Shaping an antibody Fv against a cystatin-B-like protein

The starting design was an antibody Fv modelled against a cystatin-B-like protein from Pygocentrus nattereri, where it sat across a loop, a strand and a helix. Every structure here was computed, and each change in binding was a prediction rather than a measurement.

Target sequence: MTTMCSRPNTANQNIQTYCDEVKPRVDSRTGKTHDVFIAKTYITKPGDQTVYLVKVHVGGDTYYHVKLMKNPAALWNKAVLQSTQIGMKLNDPLQF

Starting design: VH: EVKLLESGPGLVAPSESLSITCTISGFSLTDYAISWIRQPPGKGLEWLGVINPKGRTHFNSLFKSRLSITRDNSKSQVFLEMDSLQTDDTAMYYCAKHSKRGPLEYWGQGTSVTVSS VL: EIVMTQSPKFMSTSIGDRVNITCKATQNIFDQLTWYQQKPGQSPQALIFLADERETGVPARFTGSGSGTDFTLTINNVKSEDLADYFCLQTLSDDLTFGSGTKLEIK

Folding the sequences together gives this model.
Amino acid sequence: MTTMCSRPNTANQNIQTYCDEVKPRVDSRTGKTHDVFIAKTYITKPGDQTVYLVKVHVGGDTYYHVKLMKNPAALWNKAVLQSTQIGMKLNDPLQF
Amino acid sequence: EVKLLESGPGLVAPSESLSITCTISGFSLTDYAISWIRQPPGKGLEWLGVINPKGRTHFNSLFKSRLSITRDNSKSQVFLEMDSLQTDDTAMYYCAKHSKRGPLEYWGQGTSVTVSS
Amino acid sequence: EIVMTQSPKFMSTSIGDRVNITCKATQNIFDQLTWYQQKPGQSPQALIFLADERETGVPARFTGSGSGTDFTLTINNVKSEDLADYFCLQTLSDDLTFGSGTKLEIK
Repeated sequence: MTTMCSRPNTANQNIQTYCDEVKPRVDSRTGKTHDVFIAKTYITKPGDQTVYLVKVHVGGDTYYHVKLMKNPAALWNKAVLQSTQIGMKLNDPLQF
Repeated sequence: EVKLLESGPGLVAPSESLSITCTISGFSLTDYAISWIRQPPGKGLEWLGVINPKGRTHFNSLFKSRLSITRDNSKSQVFLEMDSLQTDDTAMYYCAKHSKRGPLEYWGQGTSVTVSS
Repeated sequence: EIVMTQSPKFMSTSIGDRVNITCKATQNIFDQLTWYQQKPGQSPQALIFLADERETGVPARFTGSGSGTDFTLTINNVKSEDLADYFCLQTLSDDLTFGSGTKLEIK
């Protein structure tokens, strides 16, 4: 069964919280400590667990596309980082 | 400083219930989840269940029908109840604190429970 | 249920050796794996979170690697204090599951 992806949305406090939960892992994987890590827009892929693809501002004109999964049934309620696409620009489209 | 200390009955007769208390300090139960884990003698670890900061619980499906986890935030205590114990429920029982990095970062010293007539 | 198959069950090694302990998951768990050390008579201690991130105070000779289904704990330059049982834990699913454990003995 094909699941429709959502249109891009402006990030809210919940999305920023998910990004903050995975930021330590993004820092580790990229070898950088990001002083700027601001969610801008996102799309979702529904399913048993919601997957988020988030455009994250990391300073200057540089953005990451951060893919994460949030399991609302998980009792320790942590977002799970799936991938990070680096070197993106503001106008690069979010695509799964 | 994060500490967890389990306190239990030691010896339980078959078919009876188990009640164990985990007393914590150095953090708040409203901020971090607590899990229960057991380890039968000479064997591996079995995760039993968790209570989250909002007081919601989730149990290992193999034990779900026999388990209850509750807490008293004002006393900094978490309680494990297990029904219908049999001899193969003999184990060391631990409570453990979850962290922002992941589950089960800090463990108590454990309390030994023997199920025997 | 996600089953974690850990090997070897038992390993005897010498001080100074390199040791590899593996965990294999029955499905993709991404990097959601934690390694624990349990010294004799003690409770488990977290060593490595997220497959490869050492806990504070864990010596650099402990390293974790892998992703997806295959994970390895490597102990370089084994020391006498490394005598312990080692366990993996998958943390992707709501039902946390441990590997069966590896007993490491020092000759």

Numbering runs sequentially along each chain, not by an antibody scheme, and residues marked heavy or light are the binder's. At the target's loop, heavy Val50, Asn52 and His58 rested against Leu75, while heavy His98, heavy Pro103 and light Leu96 gathered around Trp76. Light Phe30 and Gln32 lay on the target's strand, at Gln82 and Val80 respectively. On its helix, Arg25 met light Leu50 and formed salt bridges with light Asp31, Asp52 and Glu53.

1. Heavy N52Q left the modelled interaction essentially unchanged. Asparagine had packed against target Leu75, whereas the longer glutamine only grazed Leu75 and Trp76. New contacts with that loop from heavy Trp47 and light Asp94 may have compensated. The starting sequence remained the working design.

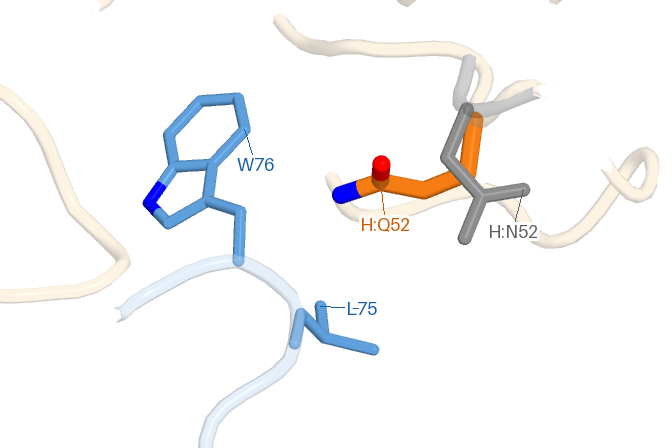
Heavy N52Q, with the old binder laid onto the new pose, the old side chain gray, the new one orange, and target Leu75 and Trp76 blue. Dashes in these pictures mark polar contacts in a single prediction; only those that persist from model to model count as bonds in the text.

2. Light L50R was predicted to destabilize the complex. Leucine had lain against target Arg25 and made a backbone hydrogen bond to it, but the variant could not be placed reliably. A positive charge beside Arg25 was plausibly unwelcome, and leucine stayed.

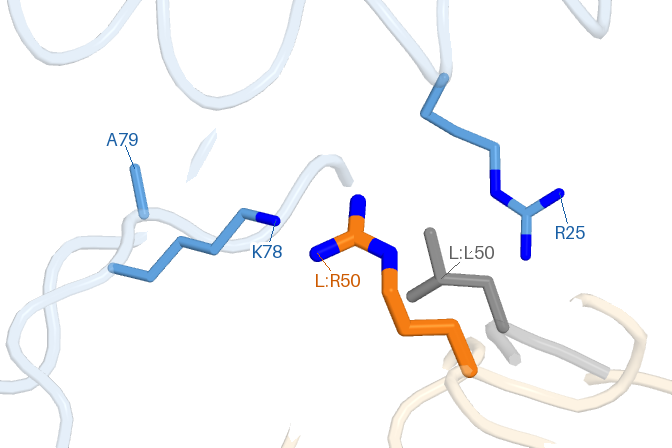
Light L50R with target Arg25, Lys78 and Ala79.

3. With heavy V50Y, heavy P103Y and light D94W, the modelled interaction got much weaker. Valine had contacted target Leu75, proline had met Trp76, and aspartate had skimmed the same loop. No dependable pose emerged. Three large aromatics may have crowded the loop, though none could be blamed individually, and all were dropped.

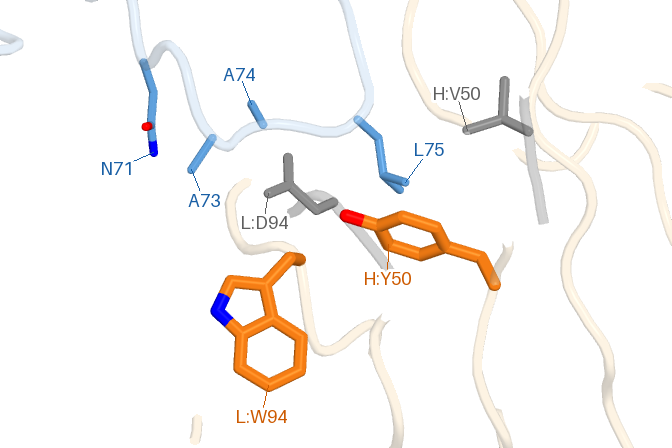
Light D94W and heavy V50Y with target Asn71, Ala73, Ala74 and Leu75.

4. Heavy V50Y, heavy P103K and light E53Y were predicted to destabilize the complex greatly and were discarded. They replaced residues touching target Leu75 and Trp76, along with an acid paired with Arg25. The new arrangement was uncertain, but disturbing the loop and helix contacts together could account for the loss.

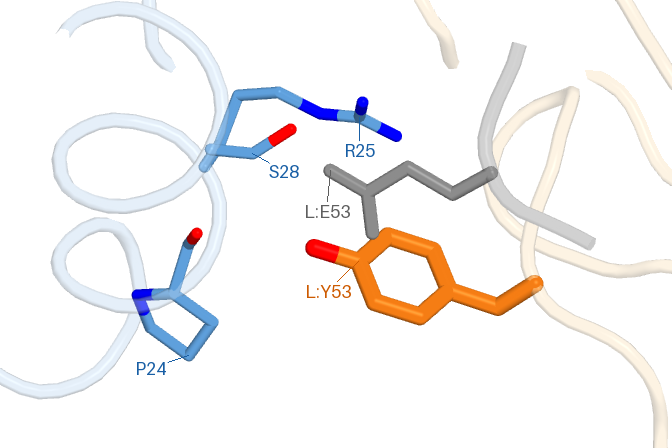
Light E53Y with target Pro24, Arg25 and Ser28.

5. Light D31S made the modelled interaction far weaker. Aspartate had formed a salt bridge with target Arg25, which a short, neutral serine cannot do, and the variant found no convincing placement. Because this mutation came alone, it pointed to that charge pair as an anchor. Aspartate was retained.

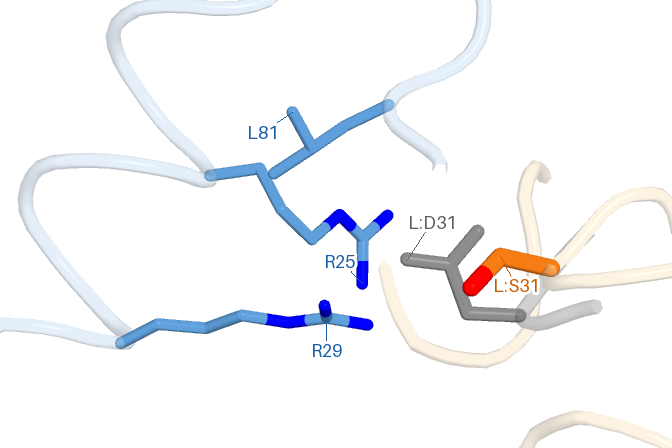
Light D31S with target Arg25, Arg29 and Leu81.

6. Heavy H58E, G102A and P103Y were predicted to stabilize the complex and entered the working design. Where glycine had made no lasting contact, heavy Ala102 nestled against target Trp76 and Lys78. Heavy Glu58 still touched target Leu75, while heavy Tyr103 gave up proline's contact with Trp76. Target Lys78 exchanged a backbone hydrogen bond from heavy Lys100 for a hydrogen bond from light Gln32. Alanine's methyl may have filled a small gap, but the gain belonged to the group.

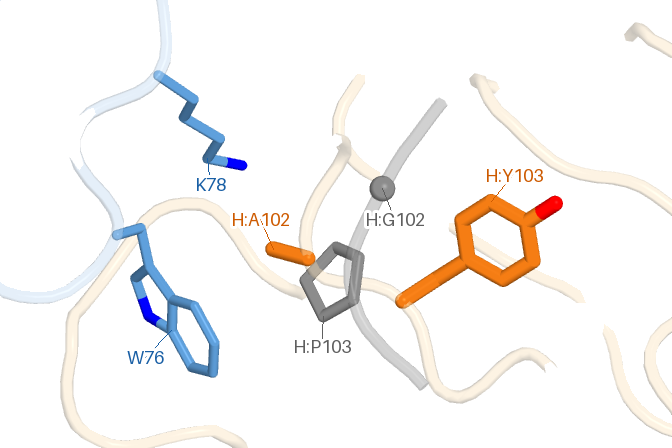
Heavy G102A and P103Y with target Trp76 and Lys78.

7. Heavy A102V with light F30N and S93G weakened the modelled interaction sharply. Alanine had fitted against target Trp76 and Lys78, phenylalanine had covered Met69, Val80 and Gln82, and serine had brushed Trp76. Without a trustworthy new pose, crowding by branched valine and loss of the aromatic ring remained only possible explanations. None was kept.

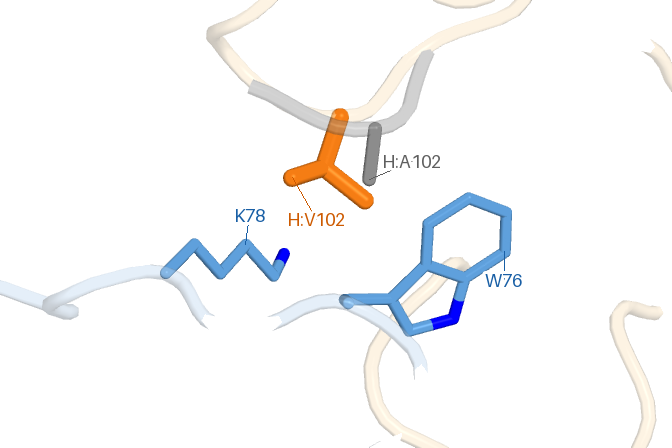
Heavy A102V with target Trp76 and Lys78, the variant laid onto the earlier design's pose.

8. Heavy V50N, heavy A102P and light F30Y were predicted to destabilize the complex and were set aside. Tyrosine preserved the ring's strand contacts, but polar asparagine scarcely reached target Leu75, and proline met Trp76 without Lys78. The binder shifted, gaining backbone hydrogen bonds to Trp76, rearranging its packing around Leu75 and losing the bond from light Gln32 to Lys78. The new contacts apparently did not repay the losses.

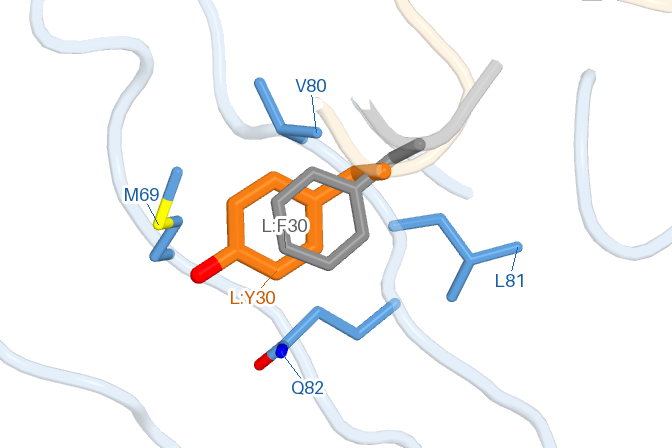
Light F30Y with target Met69, Val80, Leu81 and Gln82.

9. After heavy R56K, H98R and A102H, the modelled interaction got weaker. Lysine stayed against target Leu75 but lacked arginine's hydrogen bond to the Ala73 backbone. Heavy Arg98 and His102 both packed against target Trp76, and the histidine added a hydrogen bond to it, yet light Leu96 lost contact with that ring. The added bond seemingly counted for less than what was lost, and the working design stood.

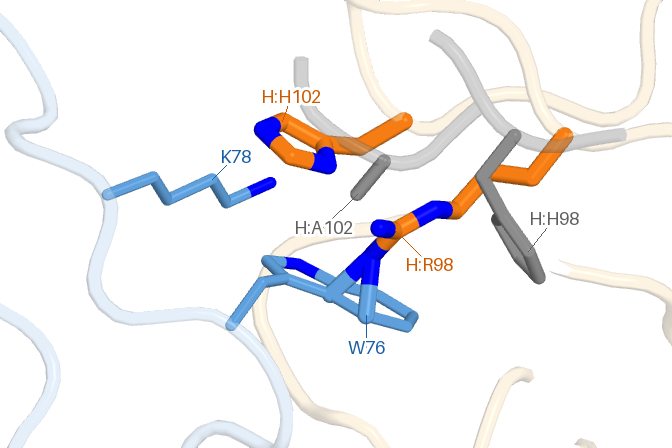
Heavy A102H and H98R with target Trp76 and Lys78.

10. Light D95E was predicted to stabilize the complex and was carried forward. Neither acid touched the target consistently, but neighbouring light Asp94 gained a backbone hydrogen bond to target Trp76. The longer side chain may have acted indirectly, by adjusting its own loop.

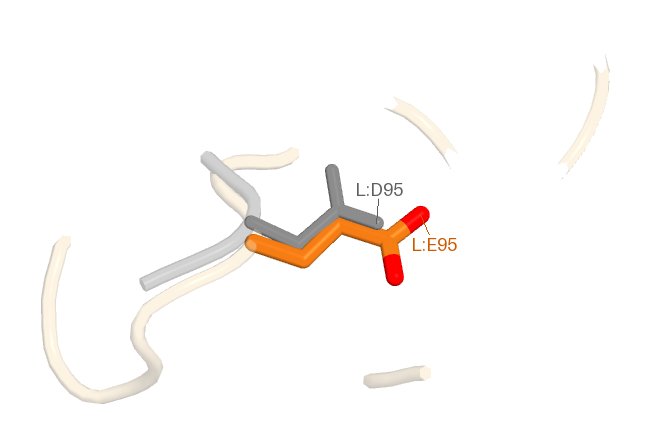
Light D95E, with no target residue near enough to be drawn.

11. Heavy I34V, T57K and R101L strengthened the modelled interaction, and all joined the working design. Before and after, heavy position 34 made no sustained contact, while positions 57 and 101 only brushed target Leu75 and Lys78 respectively. The contacts did not explain this gain.

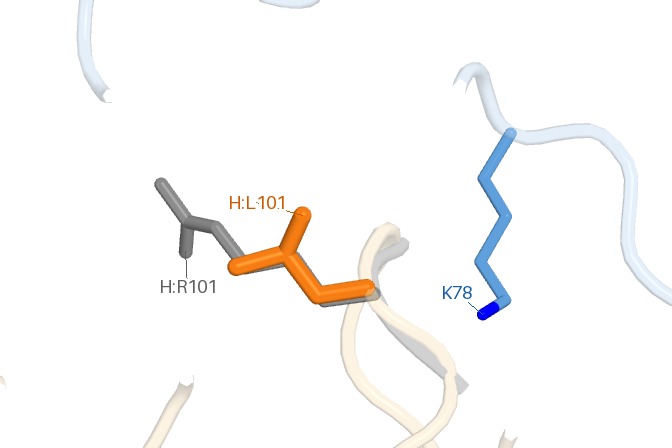
Heavy R101L with target Lys78.

12. Light D52R was predicted to destabilize the complex severely. Aspartate had formed salt bridges with target Arg25 and Arg29. Arginine lost both and lay against Arg29, bringing like charges together, while heavy Glu58 slipped off target Leu75. Charge reversal was the likely cause, and aspartate stayed.

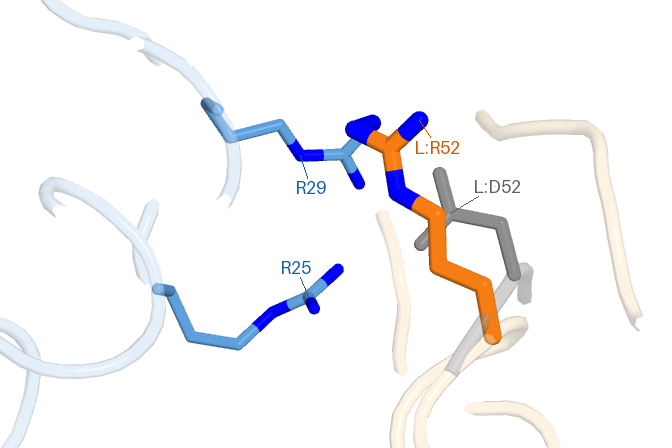
Light D52R with target Arg25 and Arg29.

13. Heavy L101W, heavy E105D and light F30W gave a weaker modelled interaction and were not adopted. Heavy Trp101 merely skimmed target Glu21 and Lys78, and heavy position 105 remained out of steady contact. Light Trp30 covered target Val80 and Gln82 as phenylalanine had. Heavy Ala33 lost its packing against target Trp76, a possible cause that could not be traced to one mutation.

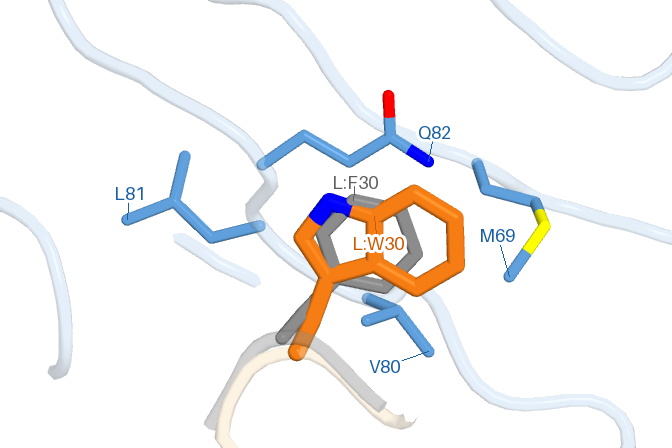
Light F30W with target Met69, Val80, Leu81 and Gln82.

14. Heavy S99T with light F30W and L33V was predicted to stabilize the complex, and this became the working design. Light Trp30 kept the contact with target Gln82 but not Val80, and heavy Glu58 eased away from target Leu75. The other mutated positions had no regular contact before or after, so the contacts offered no clear reason. F30W had now appeared in both a losing and a winning step, leaving its own effect unresolved.

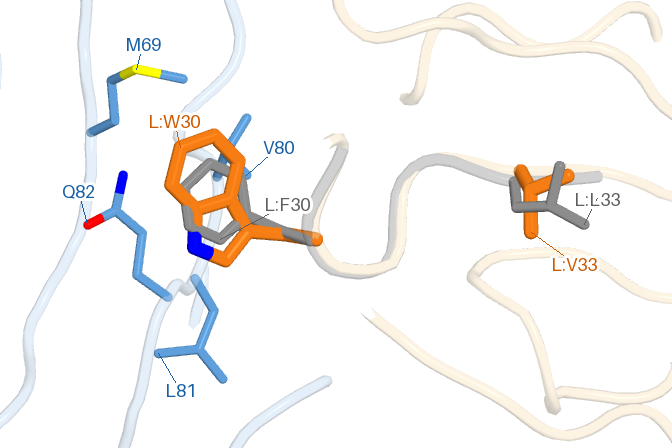
Light F30W and L33V with target Met69, Val80, Leu81 and Gln82.

15. With heavy E58F, heavy H98F and light Q32T, the modelled interaction became far weaker. Heavy Phe58 gained packing against target Ala74 and Leu75, and heavy Phe98 stayed on Trp76. The shorter threonine kept target Val80 but lost glutamine's hydrogen bond to Lys78. Heavy Asn52 also lost its bond to the target's Leu75 backbone, and heavy Ala33 and Val50 left Trp76. These losses probably outweighed new contacts from light Trp30 and Thr91, and the set was dropped.

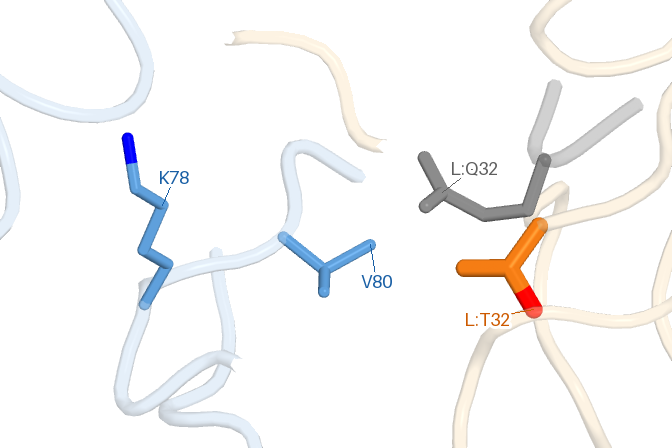
Light Q32T with target Lys78 and Val80.

16. Light T91V made no appreciable difference to predicted binding. Both residues formed a backbone hydrogen bond to target Lys78, which presumably had no need of threonine's hydroxyl. The working design kept threonine.

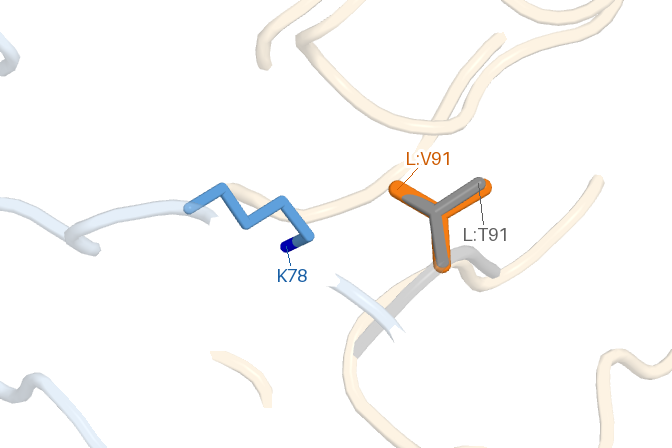
Light T91V with target Lys78.

The best design was the one from step 14, predicted to bind far more strongly than the start, with a confidently modelled interface. It carried heavy I34V, T57K, H58E, S99T, R101L, G102A and P103Y, together with light F30W, L33V and D95E.

Final design: VH: EVKLLESGPGLVAPSESLSITCTISGFSLTDYAVSWIRQPPGKGLEWLGVINPKGRKEFNSLFKSRLSITRDNSKSQVFLEMDSLQTDDTAMYYCAKHTKLAYLEYWGQGTSVTVSS VL: EIVMTQSPKFMSTSIGDRVNITCKATQNIWDQVTWYQQKPGQSPQALIFLADERETGVPARFTGSGSGTDFTLTINNVKSEDLADYFCLQTLSDELTFGSGTKLEIK

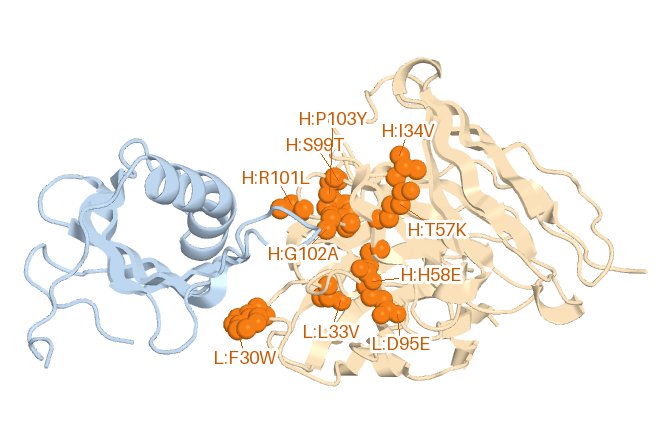
The final complex, with the target pale blue, the binder pale orange and side chains that differ from the start as orange spheres.

Against this target, the predictions favored acids facing the helix: light Asp31, Asp52 and Glu53 around target Arg25, with Asp52 also reaching Arg29. This was the clearest lesson, since removing the charge at light 31, reversing it at light 52, or replacing light Leu50 with arginine each weakened predicted binding on its own.

Around target Leu75 and Trp76, they favored close packing by small or medium nonpolar side chains, namely heavy Ala33, Val50 and Ala102 and light Leu96, alongside the ring of heavy His98. Polar partners supplied hydrogen bonds, with heavy Asn52, heavy Arg56 and light Asp94 reaching the target loop's backbone and light Gln32 reaching target Lys78. An aromatic at light 30 covered target Gln82.

The predictions argued chiefly against positive charge facing the helix. They also disfavored tyrosine or asparagine at heavy 50 and the larger replacements for heavy Ala102, though less certainly, because those were only tried alongside other mutations.